# A nanobody against the blue light sensor protein from *Ottowia*, residue by residue

The target is the blue light sensor protein from *Ottowia*; the sequence may be one domain of it. Target sequence: MLIDYFLYTSCLPDDADASSVPAIVKQARALNASAGITGVLAFDGECFVQYVEGPPDAVQKLAAALARDTRHTRFKLHTQGSIELAERRFSAWQMGYADMDVAGEDLVIPTLAGLDGDAALDYFLNHAPALDFA

The binder is a nanobody, numbered sequentially along the chain. Starting sequence: QVQLQESGGGLVQPGGSLRLSCTASESILSLWYMGWYRQISGKERELVARIRLVDDKTDYSDSVKGRFTITRDNTKNTVYLQMNSLKRGDTAVYYCNAVRVRDGKKTDIWGQGTQVTVSS

Modelled complex:
Amino acid sequence: MLIDYFLYTSCLPDDADASSVPAIVKQARALNASAGITGVLAFDGECFVQYVEGPPDAVQKLAAALARDTRHTRFKLHTQGSIELAERRFSAWQMGYADMDVAGEDLVIPTLAGLDGDAALDYFLNHAPALDFA
Amino acid sequence: QVQLQESGGGLVQPGGSLRLSCTASESILSLWYMGWYRQISGKERELVARIRLVDDKTDYSDSVKGRFTITRDNTKNTVYLQMNSLKRGDTAVYYCNAVRVRDGKKTDIWGQGTQVTVSS
Repeated sequence: MLIDYFLYTSCLPDDADASSVPAIVKQARALNASAGITGVLAFDGECFVQYVEGPPDAVQKLAAALARDTRHTRFKLHTQGSIELAERRFSAWQMGYADMDVAGEDLVIPTLAGLDGDAALDYFLNHAPALDFA
Repeated sequence: QVQLQESGGGLVQPGGSLRLSCTASESILSLWYMGWYRQISGKERELVARIRLVDDKTDYSDSVKGRFTITRDNTKNTVYLQMNSLKRGDTAVYYCNAVRVRDGKKTDIWGQGTQVTVSS
């Protein structure tokens, strides 16, 4: 199937705390399920990383909405593209927490933020299984 | 700098109960984890219980599961450890810990410790 995908990092605004995160996740879960978007949003206590995949039009609309969203800052797109896949990389849209208690296996958002292109995507896909999914 | 103040330690008989409190000097909503570690004499400091403040996920060491319960009160910036069915092996200094994530770094913040002694 032909899908679009993107991977970005961002952070909570300096004057915000994490209490807004559950409401963001609840809204995102509902909207992404209806749009056929799968992937992972991860949060480490300060910053986010998200991989999304899905129908090209839905993914493009979501990317535009995220770039305008004021609930996060320091938005950086690390990679995007279109690809033919036999099956989705993720079966649903999920929220995960980066606990960083497992050496070498944890997803470290600052490390990913320093990568671009295929290196950023490979890092994400290799470390996403260690997230504490909600 | 966030400061942590523990209270509630003391002397108790085996089978007894204590409740520890840890109050932060600022909102706990800005913290990633709060919890309790303990140092048994002659041993390394070890995790007892912690709570992830974004979603209330809790972790307990195997030695305290079913006996200890961690809870929080955001309005008091306080985390509690209810310790039931205490055993002599629970005798230790209990330290409050908080984890802050900022500027891409995790920082541990420690209280001064409170003594818990379980003795007949």

Every structure and every binding effect described here was calculated by computer; none was measured in a laboratory, and whether any of these designs really binds is unknown.

## CDR1 centre and CDR3 tip

The first variant carries W32→Y in CDR1, and it is predicted to improve binding by a large margin. W32 lies against the target's F43, D44, G45 and Y97. Y32 keeps the first three of those contacts, and its side chain adds hydrogen bonds to the target's backbone at F43 and A98. A likely reason is that tyrosine stays aromatic while bringing a hydroxyl group that can hydrogen-bond. Y32 is carried forward.

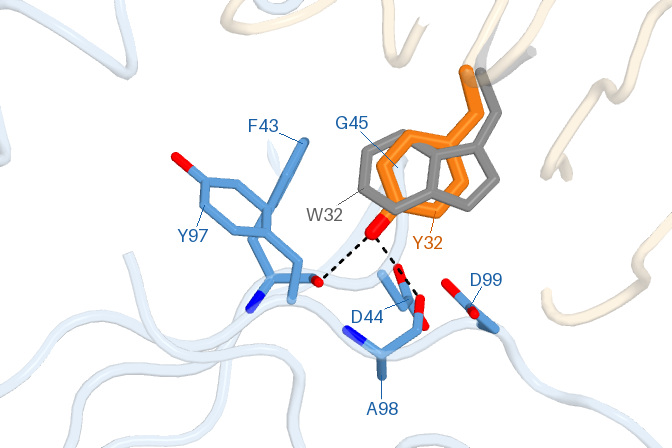
Close-up of W32→Y, with the old side chain in gray, the new one in orange and target residues F43, D44, G45, Y97, A98 and D99 in blue. Each close-up shows one of several predicted models, with close polar atoms joined by dashes; the text goes by what most predictions agree on, which may be fewer bonds.

Next comes G104→Y in CDR3, which is predicted to be strongly deleterious. In the incumbent, the backbone of G104 hydrogen-bonds to the target's E46. The variant's modelled placement is too uncertain to read contacts from, so the cause stays open; glycine's replacement by a bulky side chain may disturb the loop. The incumbent stands.

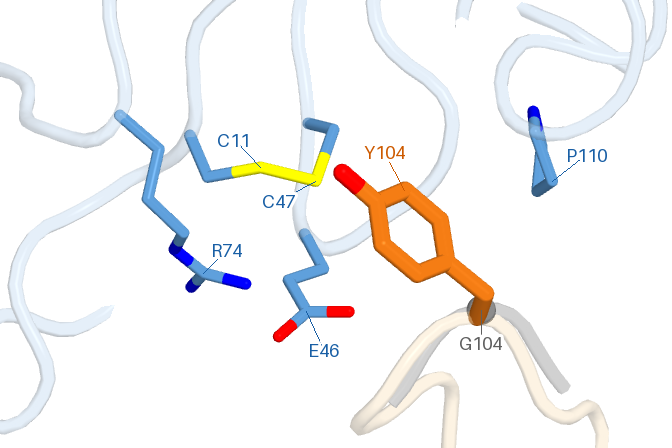
Close-up of G104→Y, with target residues C11, E46, C47, R74 and P110.

## CDR1 edge and CDR2 tip

L29→I/D55→L changes one residue in each loop, and this variant greatly underperforms the incumbent in silico. Before the change, L29 packs against the target's D17 and D55 against its Y97. Afterwards neither contact can be assigned with confidence. Both new side chains are hydrophobic, and D55 gives up its charge, but the pair was tried together, so the loss cannot be pinned on either. Neither is kept.

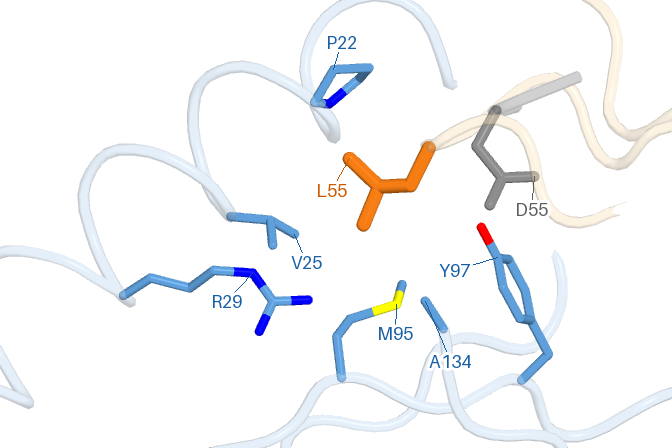
Close-up of D55→L, with target residues P22, V25, R29, M95, Y97 and A134.

With Y33→T/V54→I, the variant is again expected to be a much weaker binder. The incumbent's Y33 hydrogen-bonds to the target's D99 and packs on it, while V54 sits against A18, V21 and Y97. The model gives no reliable arrangement for the variant. Threonine lacks tyrosine's aromatic ring, which may matter beside D99, but isoleucine's share of the damage is unknown. The incumbent is unchanged.

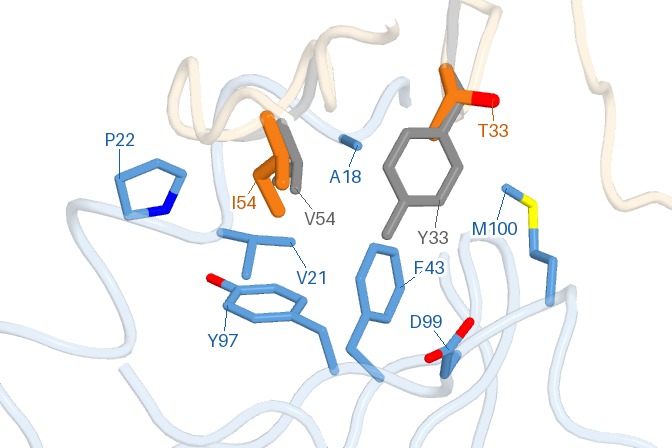
Close-up of V54→I and Y33→T, with target residues A18, V21, P22, F43, Y97, D99 and M100.

## CDR3 tip and CDR1 edge

R102→W, in CDR3, is predicted to impair binding severely. Residue 102 makes only marginal contact with the target's E46 before and after. The visible losses are elsewhere: the binder's Y32 no longer packs on F43, and its Y33 loses the hydrogen bond to D99. Removing a positive charge close to the acidic E46 may contribute. R102 stays.

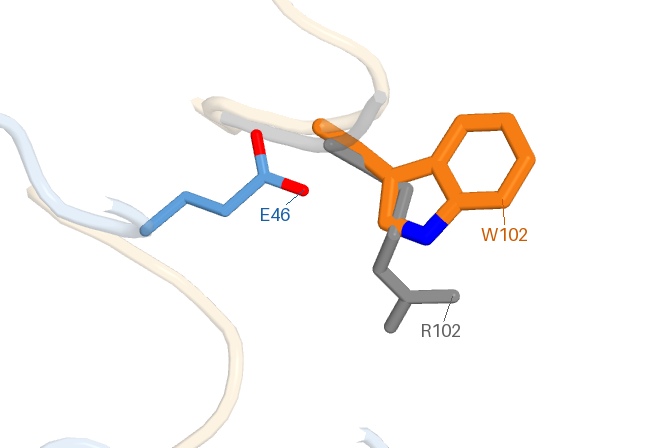
Close-up of R102→W, with target residue E46.

L29→M returns to the edge of CDR1, and this variant outperforms the incumbent in silico. L29 touches the target's D17; M29 touches D17 and S19. Methionine's longer, unbranched side chain probably lets it cover a little more surface. M29 joins the incumbent.

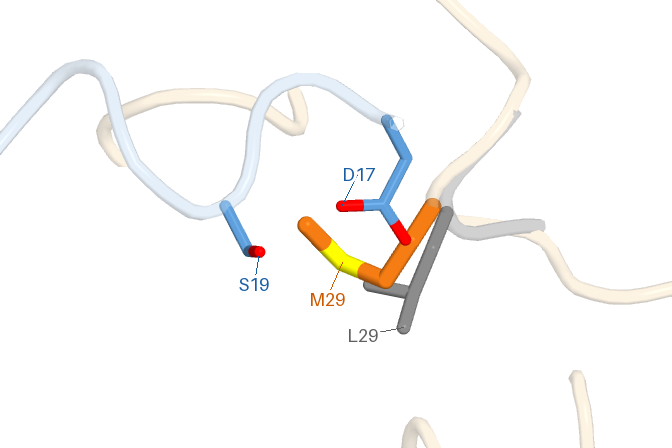
Close-up of L29→M, with target residues D17 and S19.

## CDR2 tip

D55→W is predicted to be strongly deleterious, although it gains contacts. D55 packs only on the target's Y97, whereas W55 spreads over V21, V25, L41, F43, M95, G96 and Y97, and its backbone hydrogen-bonds to Y97. Meanwhile the binder's Y33 and R50 both lose their contacts with D99, including R50's salt bridge. The new hydrophobic packing may not repay those polar losses. A longer contact list is not automatically a better interface. D55 stays.

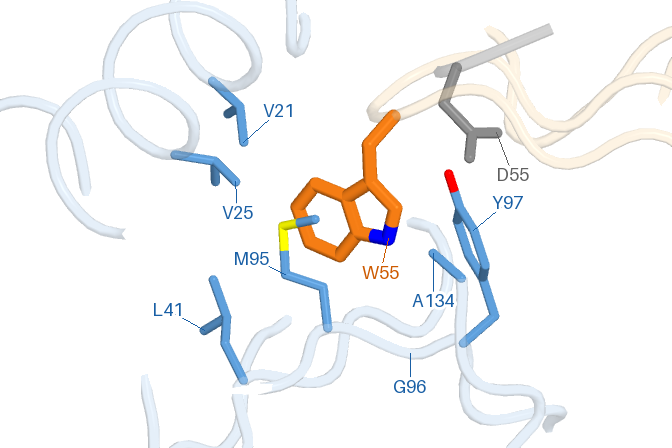
Close-up of D55→W, with target residues V21, V25, L41, M95, G96, Y97 and A134.

## CDR1 edge with CDR3 tip

S27→Y/D103→N is expected to be a stronger binder than the incumbent. S27 has no steady contact with the target, while Y27 packs on D17. At 103, the backbone hydrogen bond to E46 survives the change, but aspartate's negative charge no longer sits near that acidic residue. Relief of this repulsion is a plausible benefit, as is the new tyrosine contact; the two were not separated. Nearby, the binder's K106 trades a salt bridge with D101 for a hydrogen bond to the backbone of D99. Both substitutions are carried forward.

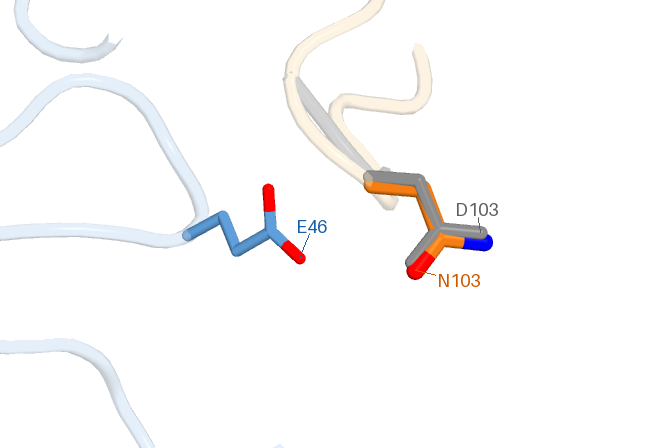
Close-up of D103→N, with target residue E46.

## CDR2 tip and CDR1 centre

V54→F is predicted to impair binding by a wide margin. V54 packs on the target's V21, P22, F43 and Y97; F54 reaches A18 and G45 but leaves V21 and P22. M29 gains neighbours, yet Y32 loses its hydrogen bond to the backbone of F43 and its packing there, and R50 loses its salt bridge with D99. Phenylalanine's bulk probably shifts the surrounding contacts. V54 stays.

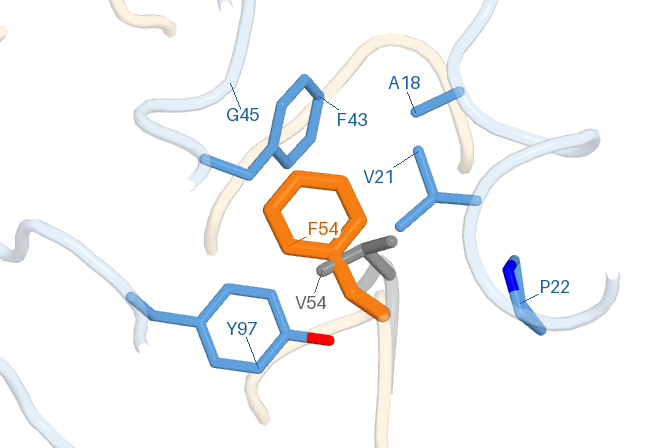
Close-up of V54→F, with target residues A18, V21, P22, F43, G45 and Y97.

Y32→D/V101→E puts an acid at each of two positions, and the variant underperforms badly in silico. The incumbent's Y32 packs on F43, D44, G45 and A98, while V101 rests on D44, G45, E46 and M100. No contacts can be trusted in the variant's model. Bringing negative charge towards D44 and E46 is probably unfavourable, though the pair leaves each substitution's effect unresolved. Neither is kept.

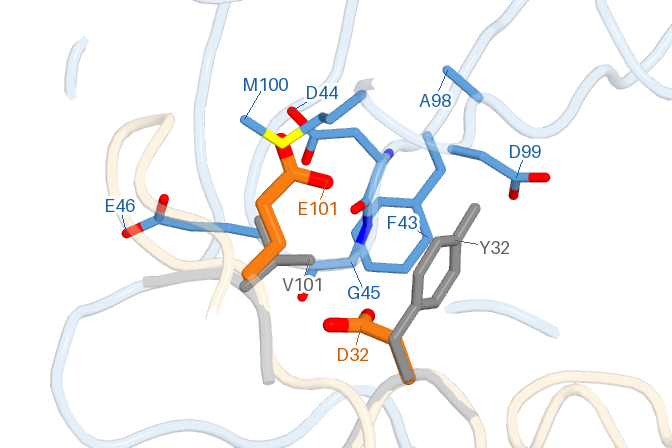
Close-up of Y32→D and V101→E, laid onto the earlier design's pose, with target residues F43, D44, G45, E46, A98, D99 and M100.

## CDR2 base and CDR1 centre

R52→K is predicted to be strongly deleterious. Yet K52, like R52, packs on the target's Y97 and forms a salt bridge with D132. The positive charge is preserved, and the listed contacts do not explain the drop. R52 stays.

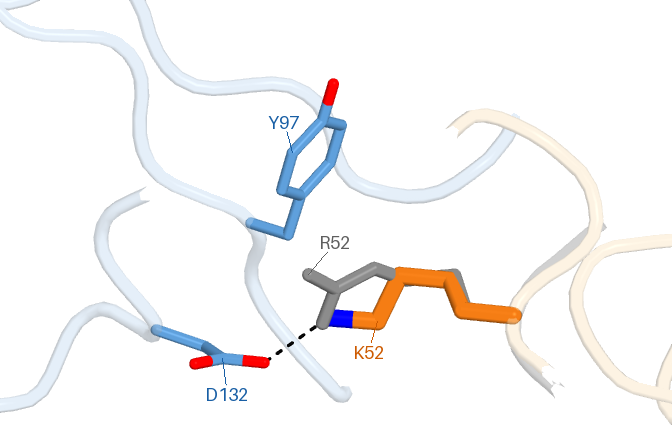
Close-up of R52→K, with target residues Y97 and D132.

Y32→N/Y33→D is also expected to be a far weaker binder. N32 hydrogen-bonds to the backbone of D44 and G45 and to Y97, but packs only on G45. D33 loses the contacts with D99 and merely grazes Y97, and R50's salt bridge with D99 disappears, although K106 gains one. Losing two aromatic rings, and placing an acid near D99, may both hurt; the pair cannot apportion blame. Both tyrosines stay.

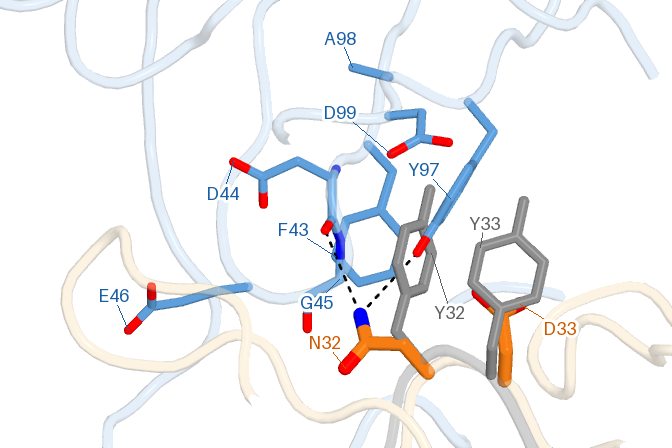
Close-up of Y32→N and Y33→D, with target residues F43, D44, G45, E46, Y97, A98 and D99.

## CDR3 tip and CDR2 base

G104→Y is tried again, now alongside Y27, M29 and N103, and is predicted to be neutral. The backbone hydrogen bond to E46 remains, and Y104 adds packing on C47 and P110 plus a hydrogen bond to R74, while K106 loses its bond to the backbone of D99. These changes may roughly cancel. The same substitution fared far worse earlier, so its effect depends on the surrounding sequence. With no gain, G104 stays.

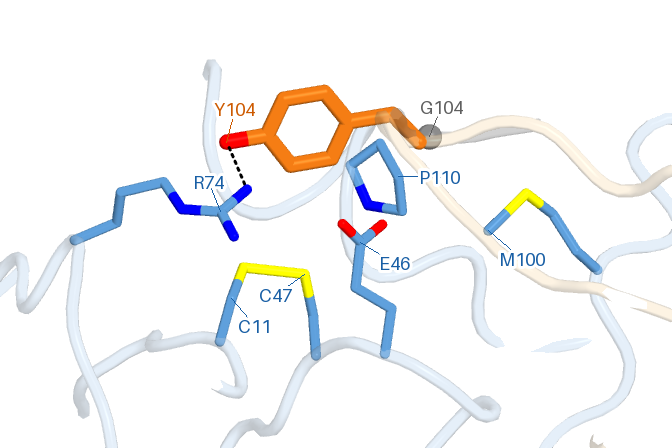
Close-up of G104→Y, with target residues C11, E46, C47, R74, M100 and P110.

K57→R leaves predicted binding about the same. Either residue forms a salt bridge with the target's D132, which fits a position where positive charge is the main requirement. K57 stays.

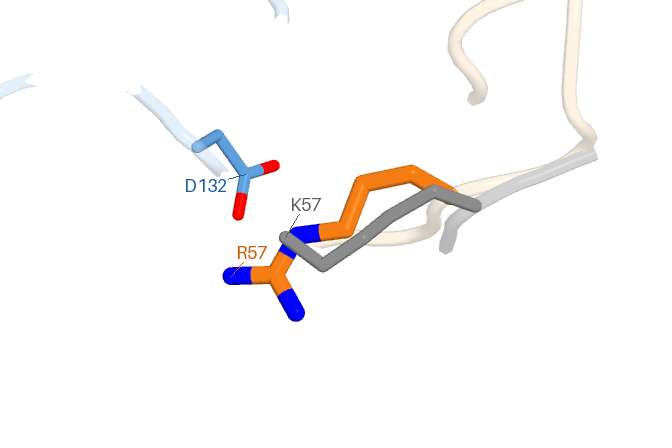
Close-up of K57→R, with target residue D132.

## CDR1 centre with CDR3 tip

Y32→R/N103→H is predicted to impair binding severely. The incumbent's Y32 contacts and the backbone hydrogen bond from N103 to E46 cannot be confirmed in the variant, whose placement is unreliable. Arginine lacks tyrosine's aromatic ring, a possible reason, but histidine's part is unresolved. Neither is kept.

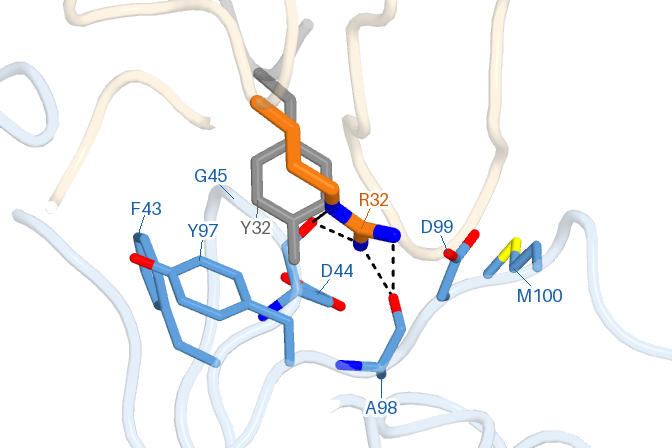
Close-up of Y32→R, with target residues F43, D44, G45, Y97, A98, D99 and M100.

The overall best is therefore the incumbent with S27→Y, L29→M, W32→Y and D103→N, predicted to be far stronger than the start. Best sequence: QVQLQESGGGLVQPGGSLRLSCTASEYIMSLYYMGWYRQISGKERELVARIRLVDDKTDYSDSVKGRFTITRDNTKNTVYLQMNSLKRGDTAVYYCNAVRVRNGKKTDIWGQGTQVTVSS

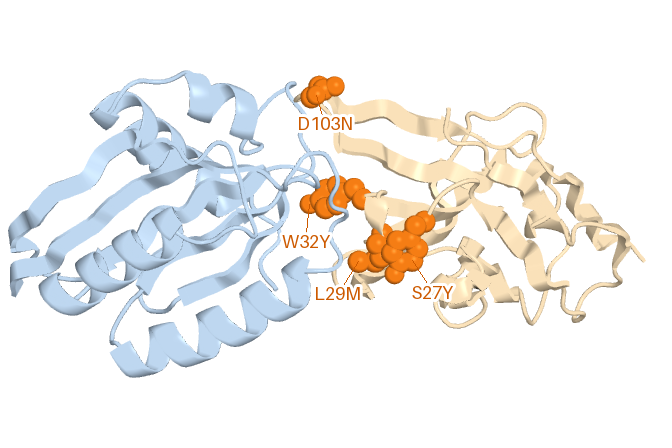
The whole final complex, with the target in pale blue, the binder in pale orange and the side chains that differ from the start as orange spheres.

## What this target wants from a binder

The predictions favor tyrosine at 32, where an aromatic ring meets F43, D44, G45 and A98 and the side chain hydrogen-bonds to the target's backbone. Tryptophan ranks lower, and aspartate, asparagine and arginine appear only in losing pairs. Tyrosine at 33 suits D99, though its replacements were also tested only in pairs.

At the edge of CDR1, methionine at 29 is favored over leucine, and tyrosine at 27 may help by covering D17. In CDR2, valine at 54 looks best left alone: phenylalanine is unfavorable, and isoleucine failed only in company. Aspartate at 55 is preferred to tryptophan, and probably to leucine. Arginine is favored at 52 for reasons the contacts do not show, while 57 accepts lysine or arginine opposite D132.

In CDR3, the backbone of 103 and 104 meets E46. Asparagine at 103 may be better than aspartate, arginine at 102 is worth keeping, and tyrosine at 104 is at best neutral. Above all, the predictions advise against adding negative charge near D44, E46 and D99, and against buying new packing at the expense of the contacts with D99.